Designing an antibody Fv against a HotDog ACOT-type domain

The starting design is an antibody Fv directed at a HotDog ACOT-type domain-containing protein from Planctomycetota. All structures and effects on binding here are computed, not measured.

Target sequence: MMPRDTNAHGTIFGGVILSYMDQAGAIGARHTLLAAGAREKPLVSVAIDRVEFLKPIYVGDVVSFITNVTRTGKTSLTVQIVVNADRKGESVEMTRGSITYVTVELGAEGHAPVNLDA

Starting design: VH: QVQLQESGPGLVKPSETLSLTCTVSGGSISILFFPWGWIRQPPGKGLEWIGSIYFFGFTYYNPSLKSRVTISVDTSKNQFSLKMNSMTAADTAVYYCARALRFWMDLLSSKNGYVVVYWGQGTLVTVSS VL: QSALTQPPSVSGAPGQRVAISCTGSSANTKGSSLFHWYQQLPRTAPKLLIYGGNYRASGVPDRFSGSQSGTSASLVITGLQPEDEADYFCQSYDDSLNVQVFGTGTKVTVL

Here is the predicted structure of the unmutated complex.
Amino acid sequence: MMPRDTNAHGTIFGGVILSYMDQAGAIGARHTLLAAGAREKPLVSVAIDRVEFLKPIYVGDVVSFITNVTRTGKTSLTVQIVVNADRKGESVEMTRGSITYVTVELGAEGHAPVNLDA
Amino acid sequence: QVQLQESGPGLVKPSETLSLTCTVSGGSISILFFPWGWIRQPPGKGLEWIGSIYFFGFTYYNPSLKSRVTISVDTSKNQFSLKMNSMTAADTAVYYCARALRFWMDLLSSKNGYVVVYWGQGTLVTVSS
Amino acid sequence: QSALTQPPSVSGAPGQRVAISCTGSSANTKGSSLFHWYQQLPRTAPKLLIYGGNYRASGVPDRFSGSQSGTSASLVITGLQPEDEADYFCQSYDDSLNVQVFGTGTKVTVL
């Protein structure tokens, strides 16, 4: 975690953690799509749920993001993201949540889902 | 379909504070997934990003404007707002509210997948003594 | 805030090809940066034209195409039409300022 991602007390802003979880989840979704032979299409995060901020994350923490695709729909993937930190040599869960990504095409009047290339 | 409409004064005196509101219709504001932002365009000139509000009210501002800009959201009214202090003639511009999308294209997705898809009609704000 | 550099204007006769360049700094384009293009007709708000470097927004004619490589992007209009006369802006992320940035804008004139 970068120093510019903290408040004056050295803790990581919750919005920053969510932004990194979103990035990790998108990578996990993309890996799953590529492994299934799907063509590359834009992904947009459209839902987040089951967010639990269990413990604060501080400057200097080494964090890992564990992602698992838990659901695949016609136009969407749902990814669980677990954020762990190393505390005293043990991996401790700090935060978790699920993010749903949709494959889309974009237009001047908005965005529309498109089918995954299944 | 989502529509955005700016409202606020068209004339602001130097040193005063601009206050603009964007009303969203045809959809609900959710600060969890889509950045909501403000962009301005001085007459005959280019576009300048002012700032956006994102995840749980978290904001990012253009560093050149950050000291005098506040963006806020009121989900109960389906609105978001811009306040800009200490206005000068250089701040005369058309002000657009906008909704962006963050999207991901490859394994090395970056923070810069931000694209503006929904634009308001724009409102001219003139700063005149 | 650093802007992306575009030529101030380009022109072409109907049916011709024009190209618009968009150049950012090397810090902004580490292969993960995406460029987008907006068309702004006179006295209207901009609208999305190209996203993700080369994806055409829904409803945009196929005479518009985009590409990107490294720190730069290009918008090409083939078969130029009178209605293409507009201002065109690119957009990307400025990593040095941690902000979204727009290009300086290019006026396309149809002769």

Numbering runs sequentially along each chain, not by an antibody scheme. In CDR-H3, heavy Trp104 lies between a target helix (Asp22, Gln23, Ala26) and strands (Leu43, Tyr101). Heavy Phe33 rests on target Ala47 and Ile48, and heavy Phe56 on target Leu18. The light chain meets target Pro42 and the stretch from Leu106 to Ala108. Each variant is compared with the baseline, the best design so far.

1. Is the variant with heavy aspartate 106 to leucine expected to keep, gain or lose binding?

Prediction: It is likely to gain a great deal. The aspartate, in CDR-H3, sits near the like charge of target Glu40. Leucine instead nestles against target Ala26, Arg30 and Leu43, while its backbone hydrogen-bonds to Arg30 and Glu40. Heavy Met105 and Leu107 now reach target Glu40 too. Removing the repulsion and adding nonpolar surface probably lets the loop settle. This variant becomes the baseline.

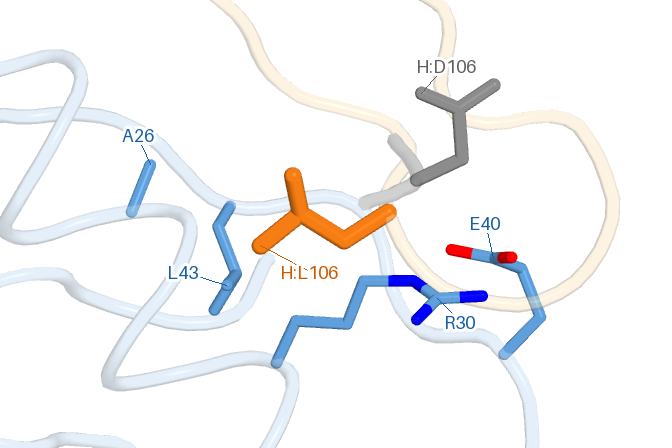
Heavy aspartate 106 (old side chain, gray) to leucine (new, orange), with target Ala26, Arg30, Glu40 and Leu43 in blue. Throughout, dashed lines are the polar contacts of just the one model drawn; some don't hold up in repeat predictions, and the text doesn't count them.

2. True or false: combining heavy arginine 102 to phenylalanine, heavy leucine 108 to phenylalanine and light tyrosine 51 to serine would cost some binding?

Prediction: True, much binding is lost. In the baseline, the backbones of heavy Arg102 and Leu108 hydrogen-bond to target Ser45 and Glu40, respectively, and light Tyr51, a framework residue, grazes target Val104. The variant cannot be placed reliably, and no single substitution can be blamed. None is kept.

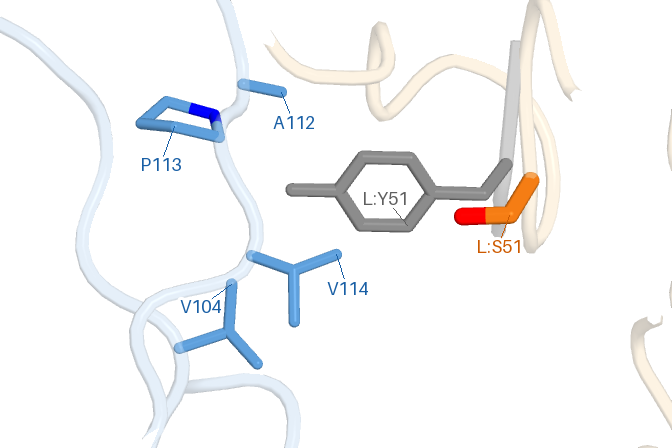
Light tyrosine 51 to serine, overlaid on the baseline pose, near target Val104, Ala112, Pro113 and Val114.

3. Is it true that light tyrosine 55 to asparagine would leave binding unaffected?

Prediction: No, binding would drop. This CDR-L2 tyrosine lies against target Pro42, whereas asparagine makes no lasting contact. Aromatic rings pair well with proline, and a short amide probably cannot supply that surface. Tyrosine stays.

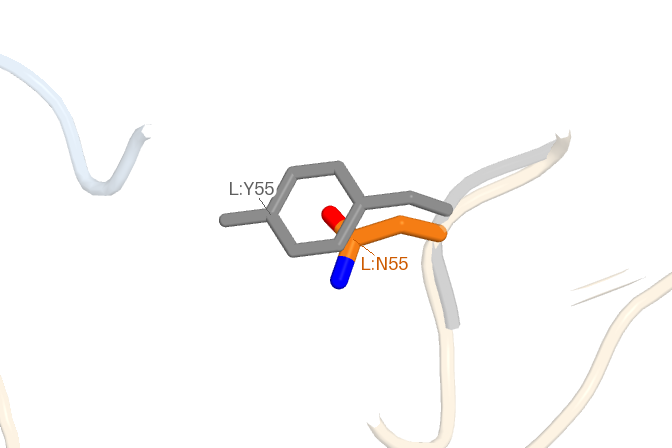
Light tyrosine 55 to asparagine, with the old binder overlaid on the new pose and no target residue near enough to draw.

4. Would one anticipate weaker binding from heavy valine 117 to aspartate?

Prediction: No, comparable binding is anticipated. This CDR-H3 valine has no persistent partner in the baseline, and aspartate only brushes target His111, so little seems to be at stake. The baseline keeps valine.

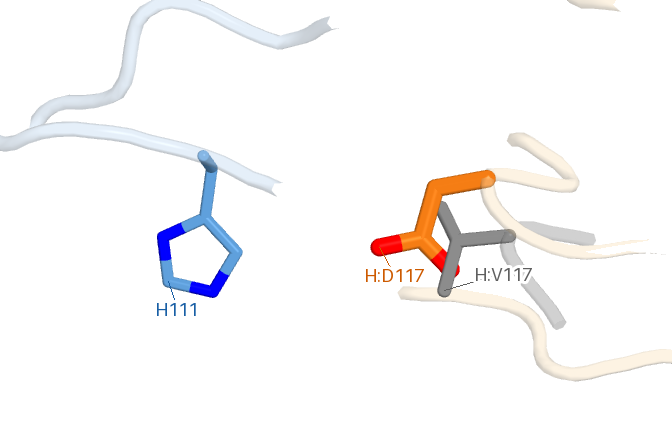
Heavy valine 117 to aspartate, beside target His111.

5. Should we expect light tyrosine 51 to histidine to preserve, strengthen or weaken binding?

Prediction: It is likely to weaken it greatly. Tyrosine only skims target Val104, while histidine rests against target Pro42 and Leu106. The contacts therefore do not explain the loss. Histidine is set aside.

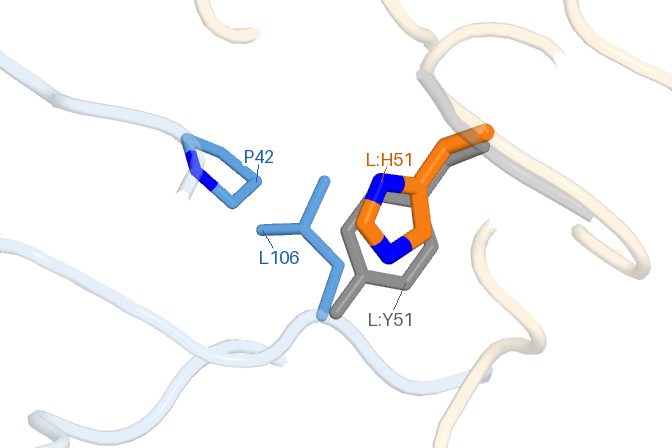
Light tyrosine 51 to histidine, with the old binder overlaid on the new pose, beside target Pro42 and Leu106.

6. True or false: heavy tryptophan 104 to asparagine, methionine 105 to tyrosine and serine 109 to lysine would together cost some binding?

Prediction: True, and the loss is large. Heavy Trp104 fills the space among target Asp22, Gln23, Ala26, Leu43, Val44 and Tyr101. Heavy Met105 covers target Glu40 and Pro42, while heavy Ser109 has no regular partner. The variant has no dependable pose. Losing the big ring is a plausible cause, though the substitutions are not separated here. The baseline stands.

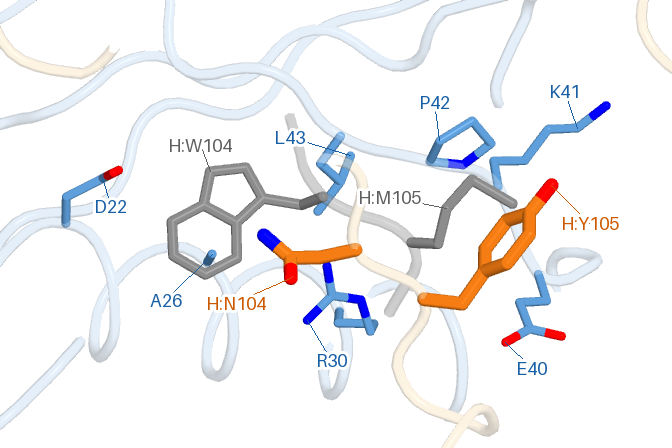
Heavy tryptophan 104 to asparagine and methionine 105 to tyrosine, with target Asp22, Ala26, Arg30 and Glu40 through Leu43.

7. Is it true that heavy tryptophan 104 to aspartate alone would leave binding unaffected?

Prediction: No, binding would drop sharply. Tryptophan bridges the target's helix and strands and hydrogen-bonds to its Ser45; with aspartate, no convincing complex emerges. A small acid probably leaves the space unfilled and is repelled by target Asp22. The substitution is discarded.

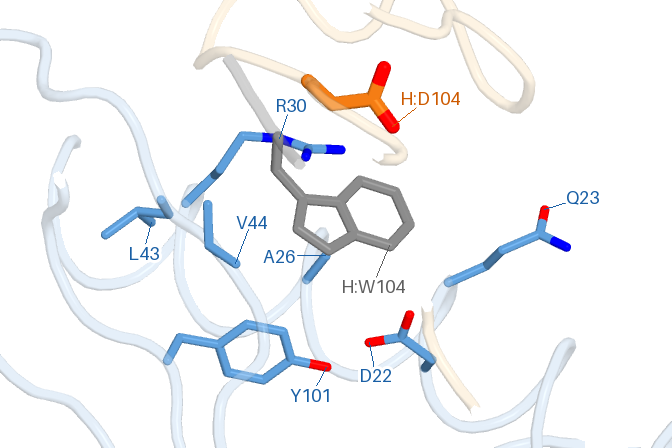
Heavy tryptophan 104 to aspartate, among target Asp22, Gln23, Ala26, Leu43, Val44 and Tyr101.

8. Would one anticipate that the variant with light tyrosine 51 to aspartate binds less well than the baseline?

Prediction: Yes, far weaker binding is anticipated. The variant's placement is uncertain, and tyrosine's faint contact with target Val104 hardly accounts for that. Since histidine also fares badly, tyrosine may help support the antibody's binding loops. It is retained.

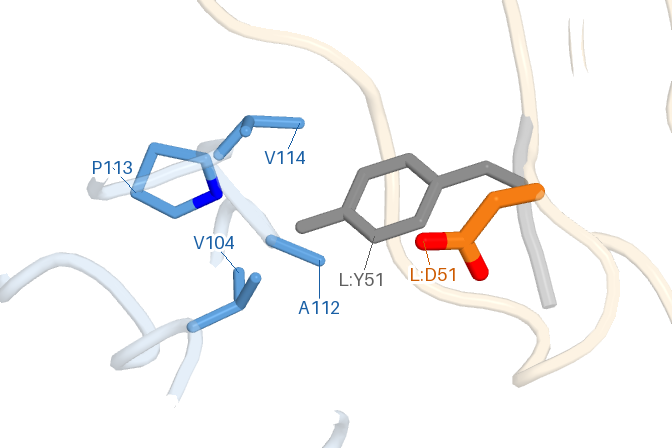
Light tyrosine 51 to aspartate, overlaid on the baseline pose, near target Val104, Ala112, Pro113 and Val114.

9. Is a variant with heavy phenylalanine 103 to isoleucine, tryptophan 104 to tyrosine and methionine 105 to leucine expected to keep, gain or lose binding?

Prediction: It is likely to gain binding. Heavy Ile103 meets target Val44, whereas phenylalanine meets Pro42. Heavy Tyr104 gives up tryptophan's packing against the strands but keeps the helix contacts and the backbone bond to target Leu43, and adds a hydrogen bond to target Asp22. Heavy Leu105, like methionine, covers target Glu40 and Pro42, and light Tyr55 gains a bond to that glutamate's backbone. A ring bearing a hydroxyl plausibly suits the acidic Asp22, but the gain belongs to the trio, which enters the baseline.

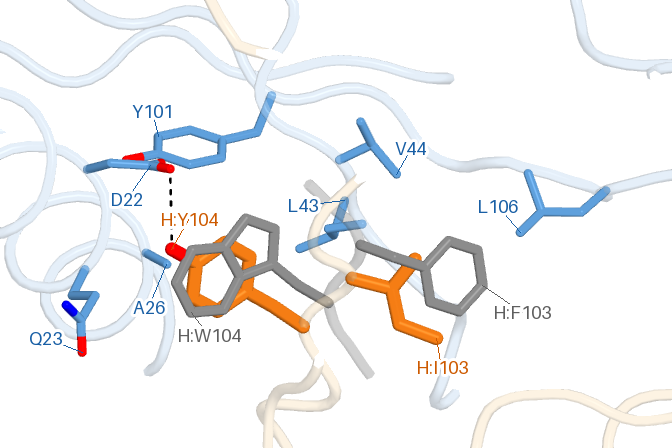
Heavy tryptophan 104 to tyrosine and phenylalanine 103 to isoleucine, with target Asp22, Gln23, Ala26, Leu43 and Val44.

10. True or false: light tyrosine 55 to valine would cost some binding?

Prediction: True, binding is reduced. Both the packing against target Pro42 and the hydrogen bond to the target Glu40 backbone disappear. Valine, like asparagine, seems too short to reach. Heavy Tyr104 picks up packing with target Leu43, apparently without compensating. The baseline is unchanged.

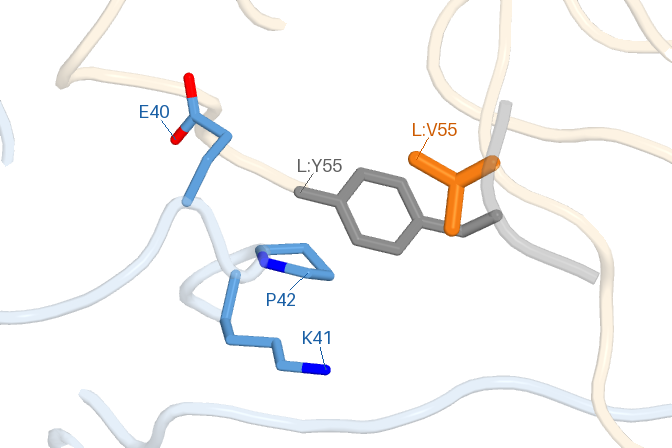
Light tyrosine 55 to valine, beside target Glu40, Lys41 and Pro42.

11. Is it true that heavy phenylalanine 33 to histidine, heavy valine 117 to leucine and light tyrosine 51 to phenylalanine would together leave binding unaffected?

Prediction: No, binding would drop. Heavy Phe33, in CDR-H1, occupies a largely nonpolar patch including target Leu18, Val46, Ala47, Ile48 and Ile99; the more polar histidine merely grazes Val46. Heavy Leu117 keeps valine's contact with target Gly110 and adds Gly107. Light Phe51 preserves the packing that tyrosine now has with target Pro42 and Leu106, but loses the hydrogen bond to the latter's backbone. Either loss could matter, and none of the substitutions is adopted.

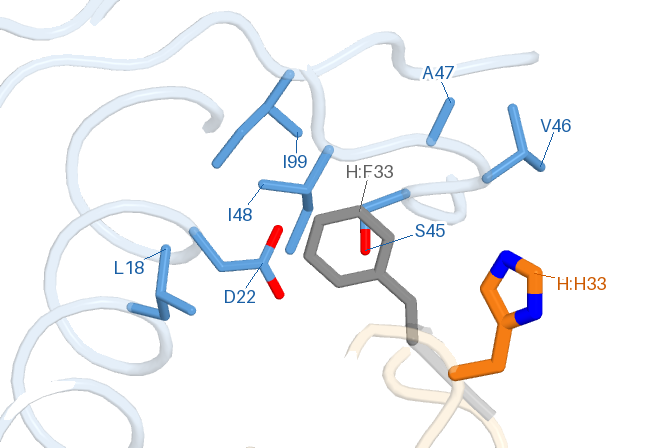
Heavy phenylalanine 33 to histidine, among target Leu18, Asp22, Ser45 through Ile48, and Ile99.

12. Would one anticipate weaker binding from heavy serine 110 to tyrosine?

Prediction: No, one would anticipate better binding. This CDR-H3 serine has no stable contact, whereas tyrosine hydrogen-bonds to target Gln23 and leans on Ile27. Its long ring and polar tip seem to suit this mixed helix surface. Elsewhere, heavy Phe55, Phe56 and Tyr60 gain contacts with target Leu18, Ile48 and Gly15, respectively. The substitution joins the baseline.

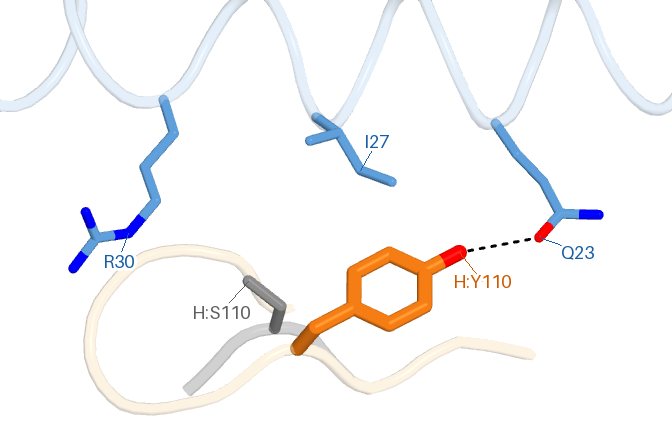
Heavy serine 110 to tyrosine, beside target Gln23, Ile27 and Arg30.

13. Should we expect heavy leucine 105 to asparagine, heavy leucine 107 to tyrosine and light alanine 57 to tyrosine to preserve, strengthen or weaken binding?

Prediction: Together they are likely to weaken it greatly. Heavy Leu105 lies along target Glu40 through Pro42, heavy Leu107 fits among target Leu33, Leu34 and Ala38 through Glu40, and light Ala57 skirts target Leu106 and Gly107. Lost nonpolar surface or crowding by the new rings may be responsible, but the variant's pose is too uncertain to tell. The baseline holds.

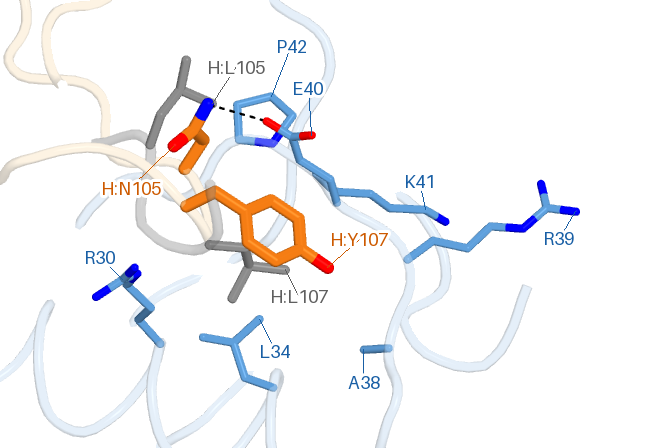
Heavy leucine 107 to tyrosine and leucine 105 to asparagine, with target Arg30, Leu34 and Ala38 through Pro42.

14. True or false: heavy phenylalanine 33 to methionine, phenylalanine 56 to leucine and valine 117 to aspartate would together cost some binding?

Prediction: False, the variant gains binding. Heavy Met33 keeps phenylalanine's contacts with target Ser45 through Ile48 and adds Asp22 and Ile99, perhaps through its flexibility. In CDR-H2, heavy Leu56 stays on target Leu18 and trades Ile48 and Val51 for Phe53. Heavy Asp117 leaves target Gly110 to hydrogen-bond with His111, and heavy Arg102 gains a bond to target Ser19. The aspartate alone makes little difference on an earlier baseline, and credit here cannot be divided. All three are kept.

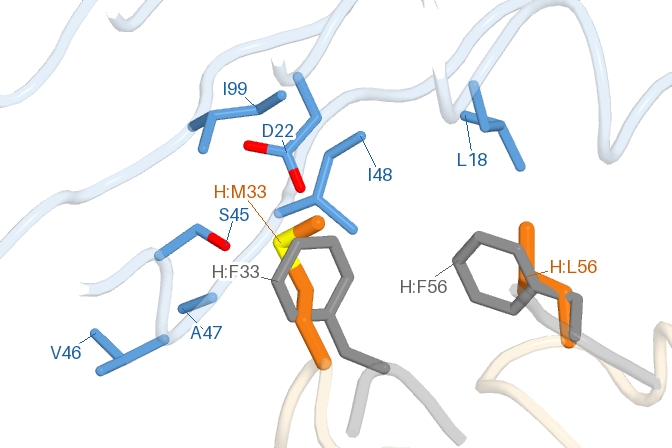
Heavy phenylalanine 33 to methionine and phenylalanine 56 to leucine, with target Leu18, Asp22, Ser45 through Ile48, and Ile99.

Variant 14 is the best overall, with a confidently modelled interface and far better predicted binding than the start. Its new residues, all heavy, are Met33, Leu56, Ile103, Tyr104, Leu105, Leu106, Tyr110 and Asp117.

Final design: VH: QVQLQESGPGLVKPSETLSLTCTVSGGSISILMFPWGWIRQPPGKGLEWIGSIYFLGFTYYNPSLKSRVTISVDTSKNQFSLKMNSMTAADTAVYYCARALRIYLLLLSYKNGYVVDYWGQGTLVTVSS VL: QSALTQPPSVSGAPGQRVAISCTGSSANTKGSSLFHWYQQLPRTAPKLLIYGGNYRASGVPDRFSGSQSGTSASLVITGLQPEDEADYFCQSYDDSLNVQVFGTGTKVTVL

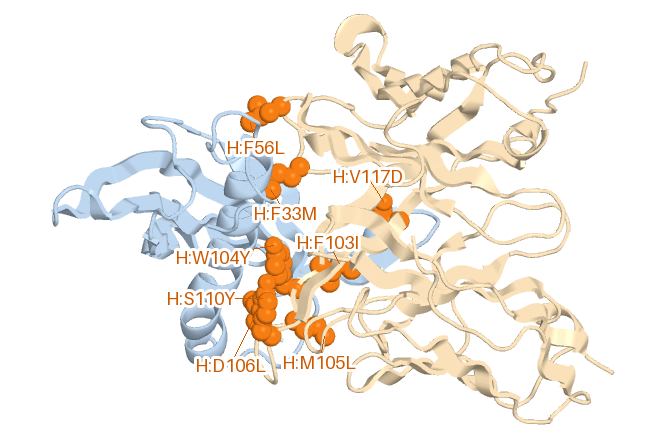
The whole final complex, target pale blue and binder pale orange, with side chains that differ from the start as orange spheres.

Against this target, the predictions favor a CDR-H3 whose backbone pairs with target Leu43 and Ser45. They favor a hydrogen-bonding aromatic at heavy 104 near target Asp22, leucines at heavy 105 through 107, and tyrosine at heavy 110 reaching target Gln23 and Ile27. Around this core, nonpolar side chains at heavy 33, 56 and 103 appear suitable, while tyrosines at light 51 and 55 rest on target Pro42 and bond to the target's backbone. The predictions argue against acids at heavy 104 or 106, near target Asp22 and Glu40, and against smaller replacements for either light tyrosine. Polar residues at heavy 33 or 105 and extra bulk at heavy 107 also look unfavorable, though that evidence comes only from combined substitutions.